Interface edits in a minibinder against an AsnC family protein

The target was an AsnC family protein, with the sequence: MKNTPWEKWEVDFLREVAATMPVEVIAEKLERTEKAVMTKATRIGAEVVSRLRGRRWTRAEVSLLDKFSAEEIAIATCRSIYSVRAMRYKLNKLNEERVGIRIN

Starting binder: SEGERQLRLAEEAKRELSRRLRRTRARIERLPGNADLMYDLRALEAVLNALTEPEAVRSTPPEDNASFRRIMRRGIRKLENQVEAAEEAAA

Predicted structure:
């Protein structure tokens, strides 16, 4: 697990997804502990909002994104195609930023 | 063993949900203009079969396997409700 200072892209990612993505998935993607993610979220004011509209994505649902088409996921999870594509986009954006960090 | 238990739970869920999908398929086939419903059925079948394969079950944490079963039951229930509504509209 990382014990390094939080980079800007990690903070930006956390701020964007904290209300919708499961904390265990956030921790896995950032390679940090769940405790570290929760502590950082509190410090930057990205708290879990209990009044969010719609259904939060579970870790299990997120894991389907690299296994099935967006249409299959939308049908199986009872989500709009838009919701599925939006979550997929957020995860792809994370991967692009991680790859960009290693260039040189 | 936990691995054997997970396989048994997956087999039980597959048997239950596949039976429900087969019954629902027969109902859809009797409806006019059923292409969208049939597409949804095939998507649910594909996902159910892939998630309940023994290798998939073995390589997946138990809590995620349980979540997949809940997800699939919800999706199949939704399809069943849509078919019921379509049958009422056709009556």
């Amino acid at each position: 697990m990382k014990n390094t200072p939080w980079e800007k892209w990690e903070v930006d990612f956390l701020r964007e997804v904290a209300a919708t993505m499961p904390v265990e998935v956030i921790a896995e993607k950032l390679e940090r502990t769940e405790k570290a993610v929760m502590t950082k979220a509190t410090r930057i004011g990205a708290e879990v909002v209990s009044r969010l509209r719609g259904r939060r994505w579970t870790r299990a649902e997120v894991s389907l994104l690299d296994k099935f088409s967006a249409e299959e996921i939308a049908i199986a999870t009872c989500r709009s195609i838009y919701s599925v594509r939006a979550m997929r986009y957020k995860l792809n954006k994370l991967n692009e930023e991680r790859v960009g960090i290693r260039i040189n | 063993s936990e691995g054997e238990r997970q396989l048994r739970l997956a087999e039980e869920a597959k048997r239950e949900l596949s039976r429900r999908l087969r019954r629902t398929r027969a109902r859809i086939e009797r409806l006019p203009g059923n292409a969208d419903l049939m597409y949804d059925l095939r998507a649910l079948e594909a996902v159910l079969n892939a998630l309940t394969e023994p290798e998939a079950v073995r390589s997946t944490p138990p809590e995620d396997n349980a979540s997949f079963r809940r997800i699939m039951r919800r999706g199949i229930r939704k399809l069943e409700n849509q078919v019921e509504a379509a049958e009422e509209a056709a009556a």

Every statement about binding rests on a prediction, with structures and outcomes alike computed rather than measured.

1. The first edit, Lys78Met, replaced a lysine on binder helix 4 that lay against target Cys78. The variant came out behind the starting design, the initial reference, in the prediction. It could not be placed reliably on the target, so the cause remained unclear.

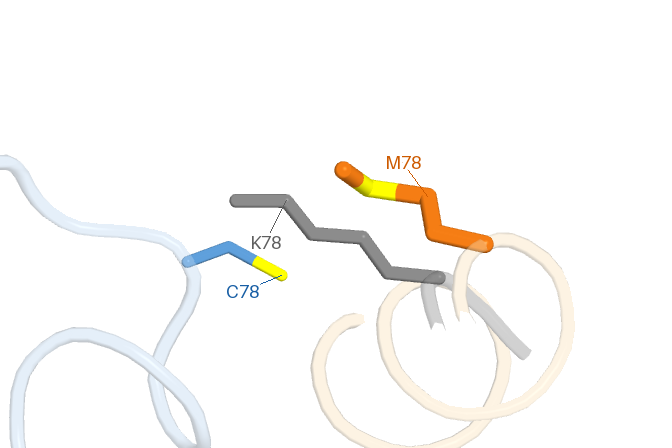
Lys78Met beside target Cys78, with the old side chain gray, the new one orange and target residues blue. These views use one predicted model apiece and draw its polar contacts as dashes; the text follows the consensus of the predictions, so the two can differ.

2. Val47Phe enlarged a helix 2 residue that rested on target Phe68 and Ala76. The prediction put it far behind the reference. No dependable binding arrangement emerged; the ring was possibly too large for the space valine had filled.

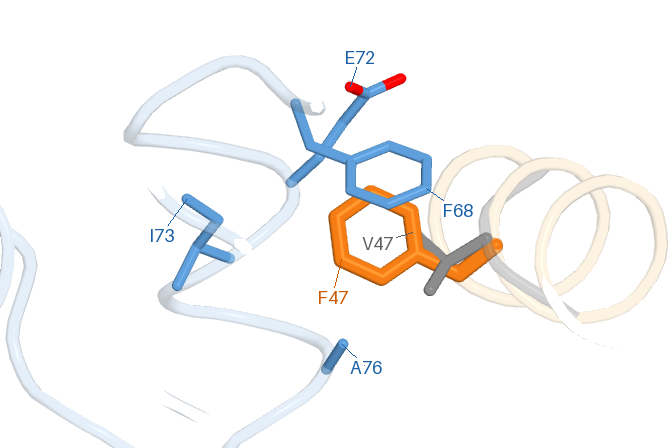
Val47Phe overlaid on the earlier pose, with target Phe68, Glu72, Ile73 and Ala76.

3. Met72Tyr and Lys78Met were combined on helix 4, where the methionine grazed target Ala76 and the lysine met target Cys78. The pair came out far behind in the prediction, and its placement was uncertain. The loss exceeded that of Lys78Met alone, suggesting an added cost from the bulky tyrosine in this combination.

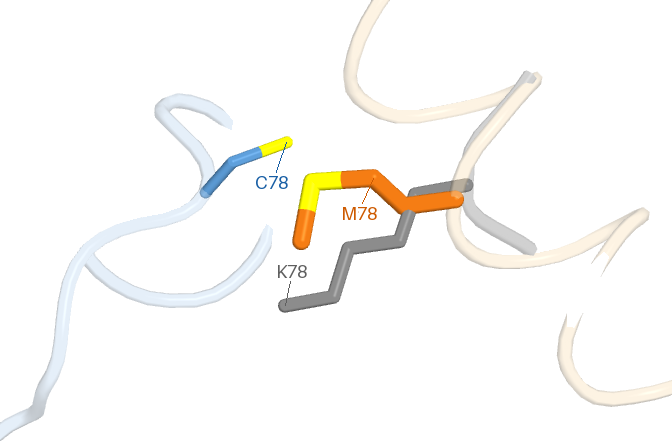
Lys78Met overlaid on the earlier pose, with target Cys78.

4. Asp64Trp replaced a helix 4 aspartate that formed a salt bridge with target Arg59. This variant fell behind in the prediction. Its position on the target was unresolved, but exchanging a charge partner for a large neutral ring was a plausible cause.

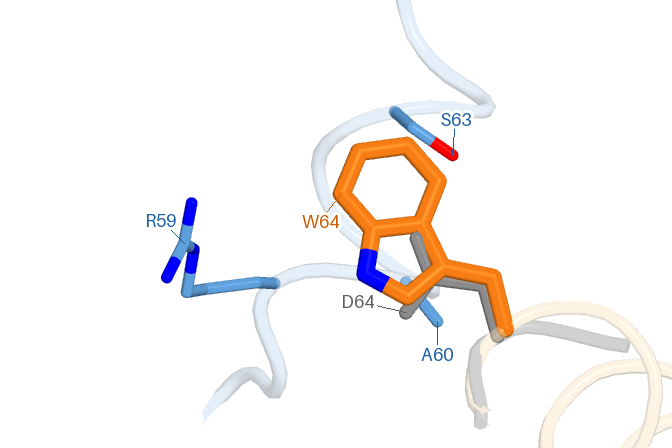
Asp64Trp with target Arg59, Ala60 and Ser63.

5. Asp36Arg and Ala46Lys placed two positive residues on helix 2. The aspartate had no lasting target contact, and the alanine only brushed target Phe68 and Glu72. Together they came out ahead in the prediction, and the variant became the reference. Binder Lys46 formed a salt bridge with target Glu72, while binder Arg36 grazed target Ile75. Binder Tyr39 gained a hydrogen bond to target Glu71, and binder Leu51 left target Phe68. Better charge matching with the two glutamates probably helped, although neither edit was tested alone.

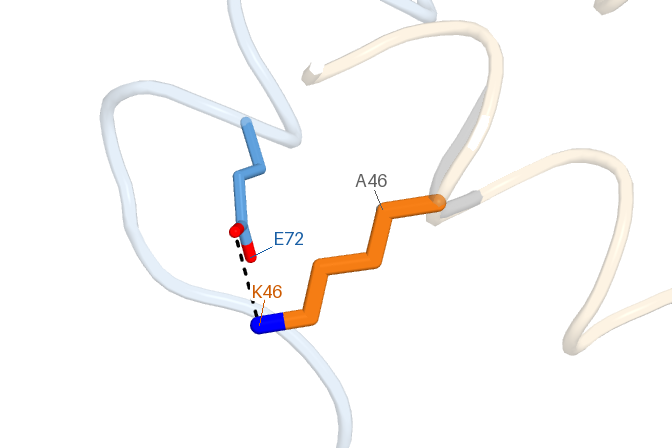
Ala46Lys beside target Glu72, with the old binder overlaid on the new pose.

6. Asp40Lys reversed the charge of a helix 2 residue lying against target Ile75. It moved ahead in the prediction and was carried forward. The lysine kept the same partner, and binder Tyr39 lost its hydrogen bond to target Glu71, so the contacts did not explain the gain. Longer-range attraction to target Glu71 and Glu72 may have contributed.

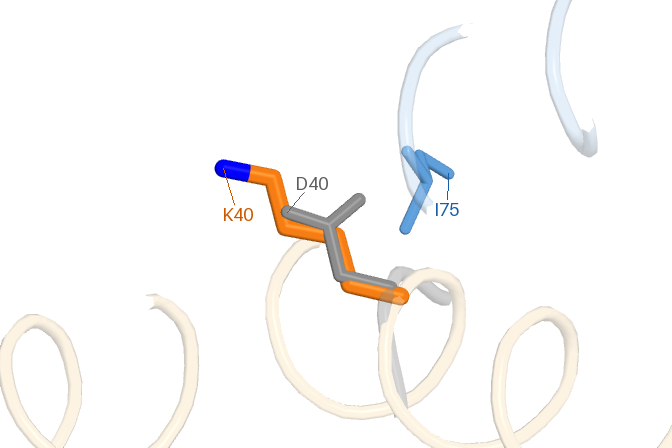
Asp40Lys beside target Ile75.

7. Lys46Gln neutralized the helix 2 residue paired with target Glu72. In the prediction it finished far behind the reference. The glutamine lay against target Phe68 and the binder shifted, with its Tyr39 reaching target Ser69 and Glu72, while its Glu63 and Asp64 lost their salt bridges to target Arg59. The lysine's charge probably helped position this design, although the earlier alanine had allowed both of those bridges.

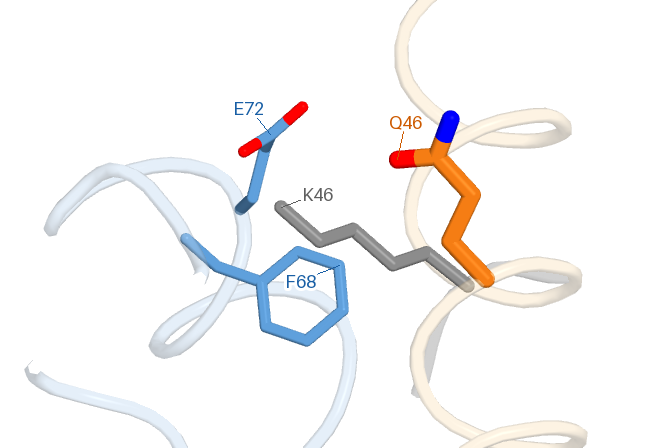
Lys46Gln with target Phe68 and Glu72, the old binder overlaid on the new pose.

8. Arg30Ala changed a helix 1 residue with no stable target contact, and Tyr39Lys replaced a helix 2 ring resting on target Glu71 and Ile75. The variant came out level in the prediction and was not retained. Binder Lys39 formed a salt bridge with target Glu71 as binder Arg36 lost one, so one charge pair apparently substituted for another.

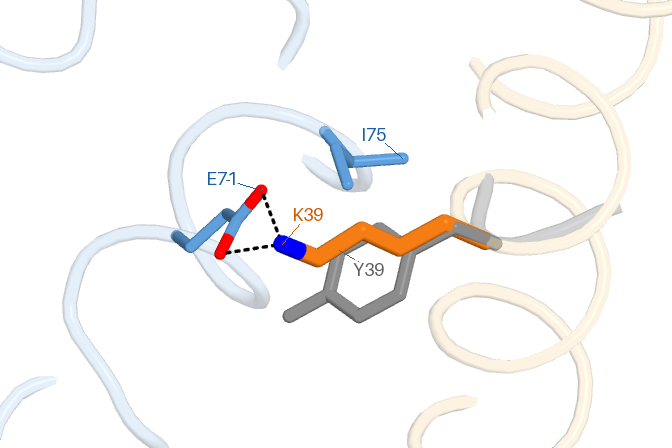
Tyr39Lys with target Glu71 and Ile75.

9. Val47Ile lengthened the helix 2 residue touching target Phe68 and Ala76, while Arg73Ala shortened a helix 4 residue with no regular target partner. The prediction placed the pair about even with the reference, which stayed. The isoleucine met target Phe68 and Glu72, and binder Tyr39 regained its hydrogen bond to target Glu71. One extra carbon seemed tolerable here.

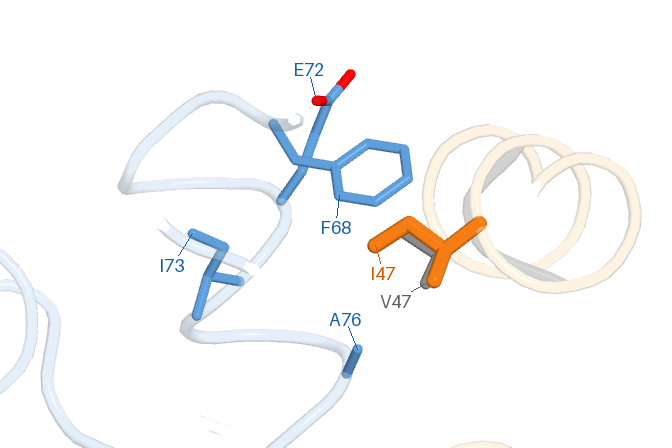
Val47Ile with target Phe68, Glu72, Ile73 and Ala76.

10. Ser67Asp altered a helix 4 serine that only skimmed target Ala60. This step came out ahead in the prediction and supplied the new reference. The aspartate lay against target Thr58 and Ala60 and formed a hydrogen bond with the threonine. Its carboxylate, a good hydrogen bond acceptor, probably anchored a position that had contributed little.

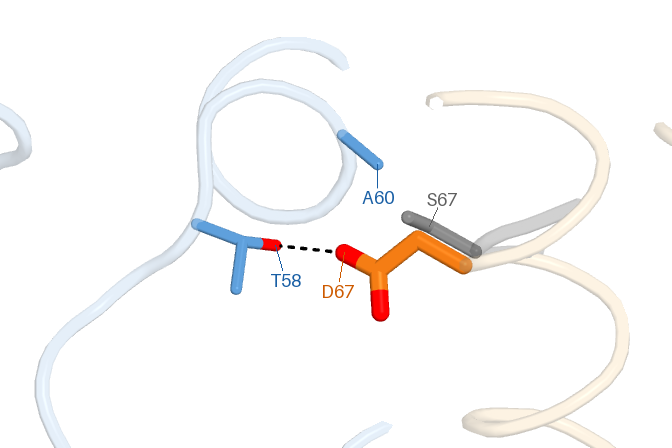
Ser67Asp with target Thr58 and Ala60.

11. Ala43Arg and Val47Glu introduced charges on helix 2, where the alanine sat against target Glu72 and Ile75 and the valine against target Phe68 and Ala76. The result lay far behind in the prediction. No reliable complex was obtained. Burying long charged side chains in a close, largely nonpolar contact was probably costly, but either edit could have been responsible.

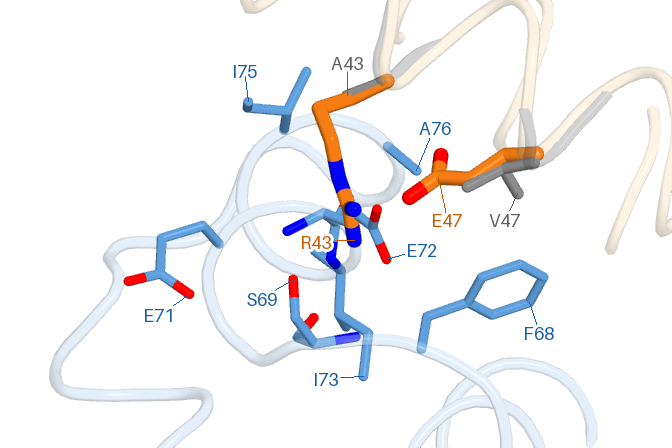
Ala43Arg and Val47Glu overlaid on the earlier pose, with target residues including Phe68, Glu72, Ile75 and Ala76.

12. Leu51Val trimmed a helix 2 side chain in contact with target Leu64. Variant and reference were roughly tied in the prediction, and the edit was dropped. The valine only just reached that target leucine, suggesting that close packing there mattered little.

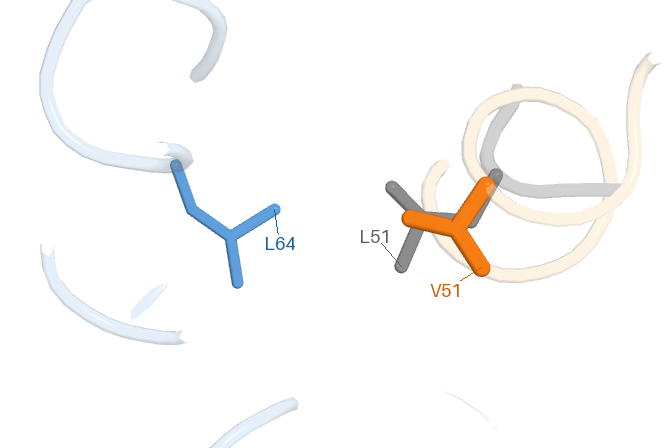
Leu51Val beside target Leu64.

13. Lys40Leu replaced the helix 2 lysine on target Ile75, and Asp64Glu extended the helix 4 aspartate that paired with target Arg59 and touched target Ala60. They came out far behind in the prediction. The leucine kept the lysine's contact, but the glutamate moved to target Thr58 without the salt bridge, and binder Asp67 lost its hold on target Thr58 and Ala60. The longer acid may have disrupted this polar cluster, though the lost positive charge could also have mattered.

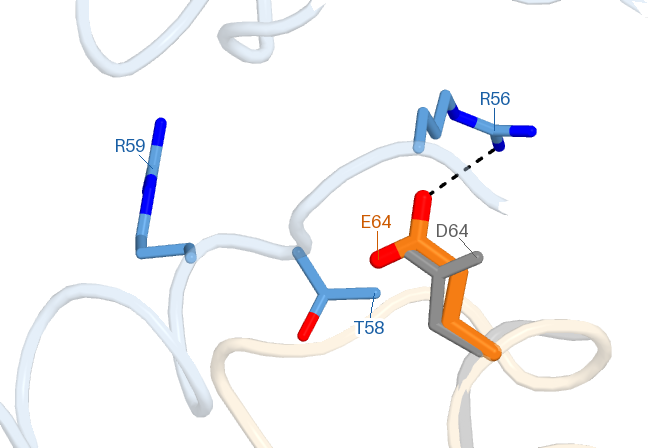
Asp64Glu with target Arg56, Thr58 and Arg59, the old binder overlaid on the new pose.

14. Glu11Arg reversed a charge on helix 1, at a position without persistent target contact. The prediction was essentially unchanged, and the reference stood. The arginine found no partner either, probably because it lay too far from the target.

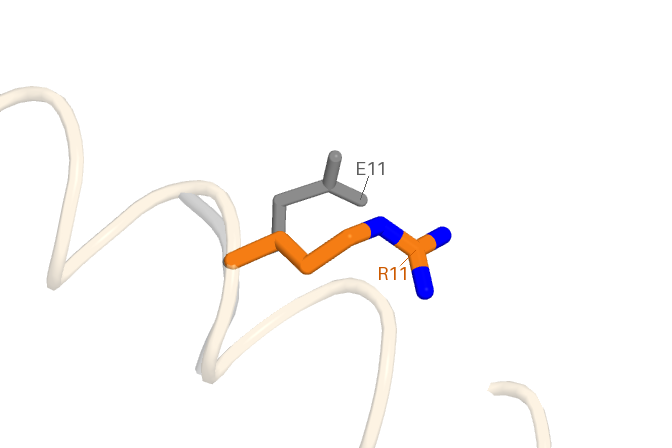
Glu11Arg, with no target residue near enough to draw.

15. Leu44Ile changed the branching of a helix 2 residue seated on target Ile75 and Ala76, and Asp67Glu lengthened the helix 4 acid at target Thr58 and Ala60. This combination dropped far behind in the prediction. The isoleucine retained only target Ile75, and the glutamate lay against target Arg55. Among other rearrangements, binder Asp64 lost its salt bridge to target Arg59. Either edit might have unsettled the fit of the two helices.

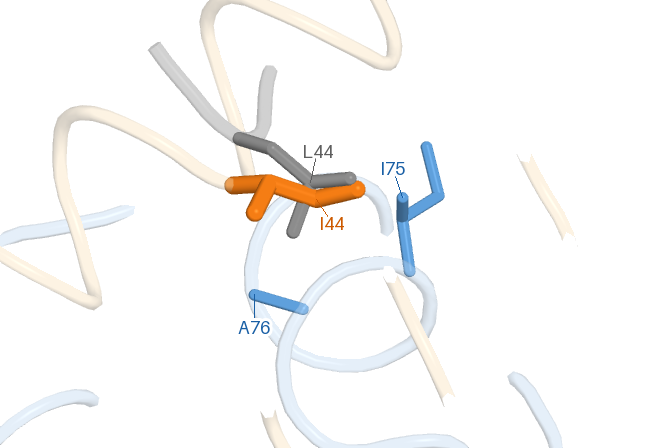
Leu44Ile with target Ile75 and Ala76.

16. Val47Phe was repeated on the current reference, where the valine still touched target Phe68 and Ala76. Again it came out far behind in the prediction. This time the ring was placed, contacting target Leu64, Phe68, Glu72, Ile73 and Ala76, while binder Asp67 lost its hydrogen bond to target Thr58. The added bulk probably gained local contact at the expense of the fit elsewhere.

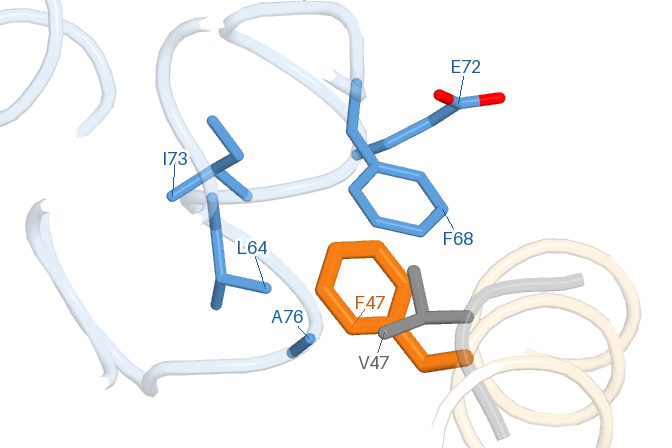
Val47Phe with target Leu64, Phe68, Glu72, Ile73 and Ala76.

17. Asp67Glu was made alone, replacing the aspartate that touched target Ala60 and hydrogen-bonded to target Thr58. It ended level in the prediction and was not kept. The glutamate held only target Ala60, and binder Arg74 stopped packing against target Arg55. The hydrogen bond thus seemed dispensable, and negative charge near target Arg59 may better explain step 10. The loss in step 15 now pointed to Leu44Ile, alone or in combination.

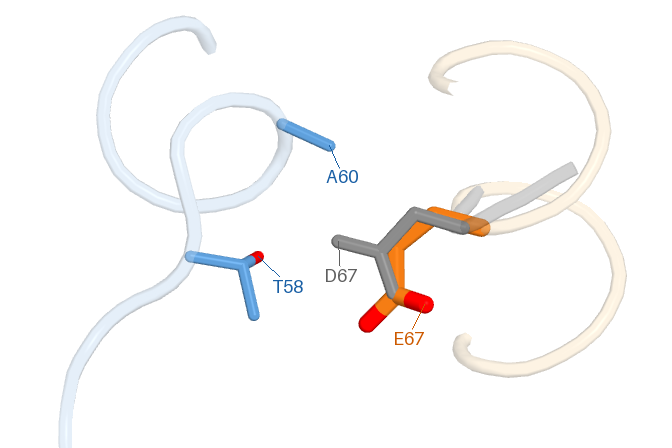
Asp67Glu with target Thr58 and Ala60.

18. Gly75Ile added a side chain where helix 4 passed lightly over target Ile75, Ala76 and Cys78. The prediction left it far behind the reference. The new isoleucine pressed on target Ala76, Thr77 and Cys78, and the binder shifted, separating its Asp64 from target Arg59 and Ala60. Glycine had probably allowed a close approach that the branched side chain prevented.

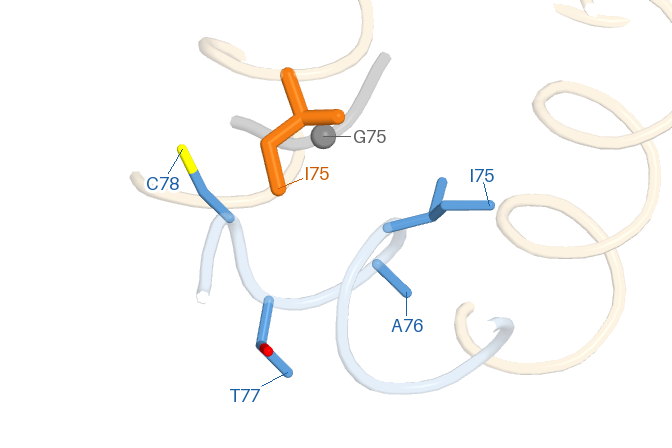
Gly75Ile with target Ile75, Ala76, Thr77 and Cys78.

19. Phe68Asn replaced the binder's helix 4 ring that covered target Ala60 and Leu64. The variant came out far behind in the prediction. The asparagine made only faint contact with target Ala60; binder Asp64 lost that residue, and binder Asp67 lost target Thr58. The ring likely provided hydrophobic packing that also steadied its polar neighbors.

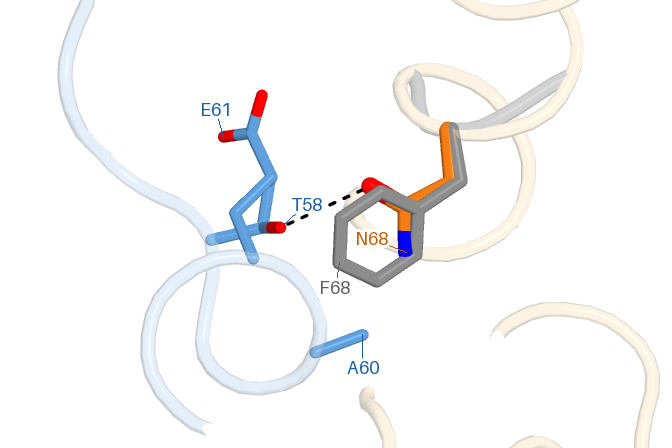
Phe68Asn with target Thr58, Ala60 and Glu61, the old binder overlaid on the new pose.

The best design was the reference from step 10, carrying Asp36Arg, Asp40Lys, Ala46Lys and Ser67Asp. It came out far ahead of the start in the prediction, with a confidently modelled interface.

Final binder: SEGERQLRLAEEAKRELSRRLRRTRARIERLPGNARLMYKLRALEKVLNALTEPEAVRSTPPEDNADFRRIMRRGIRKLENQVEAAEEAAA

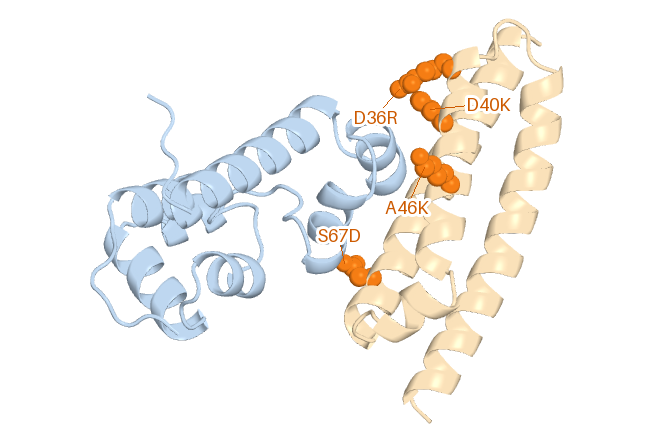
The final complex, with the target pale blue, the binder pale orange and side chains that differ from the start as orange spheres.

The predictions favored a closely fitted nonpolar core on two binder helices. On helix 2, small Ala43, Leu44 and a valine or isoleucine at position 47 covered target Phe68, Ile75 and Ala76. On helix 4, they favored a large hydrophobic residue, Phe68, against target Ala60 and Leu64, with glycine at binder position 75 and lysine over methionine at 78. Binder Ile71 also touched target Glu61 and Thr77, but was not varied.

Around this core, the predictions favored complementary charges. Positive residues on helix 2, most clearly Lys40 and Lys46, suited the region around target Glu71 and Glu72. Binder Glu63, Asp64 and either acid at position 67 suited the stretch from target Thr58 to Ala60. The changes to avoid were added bulk at binder positions 47 and 75, a small polar residue at 68, neutralizing Lys46, replacing Asp64 and, on the evidence of paired edits, charging the core or reshaping Leu44. New contacts brought no predicted benefit when they displaced the salt bridges to target Arg59.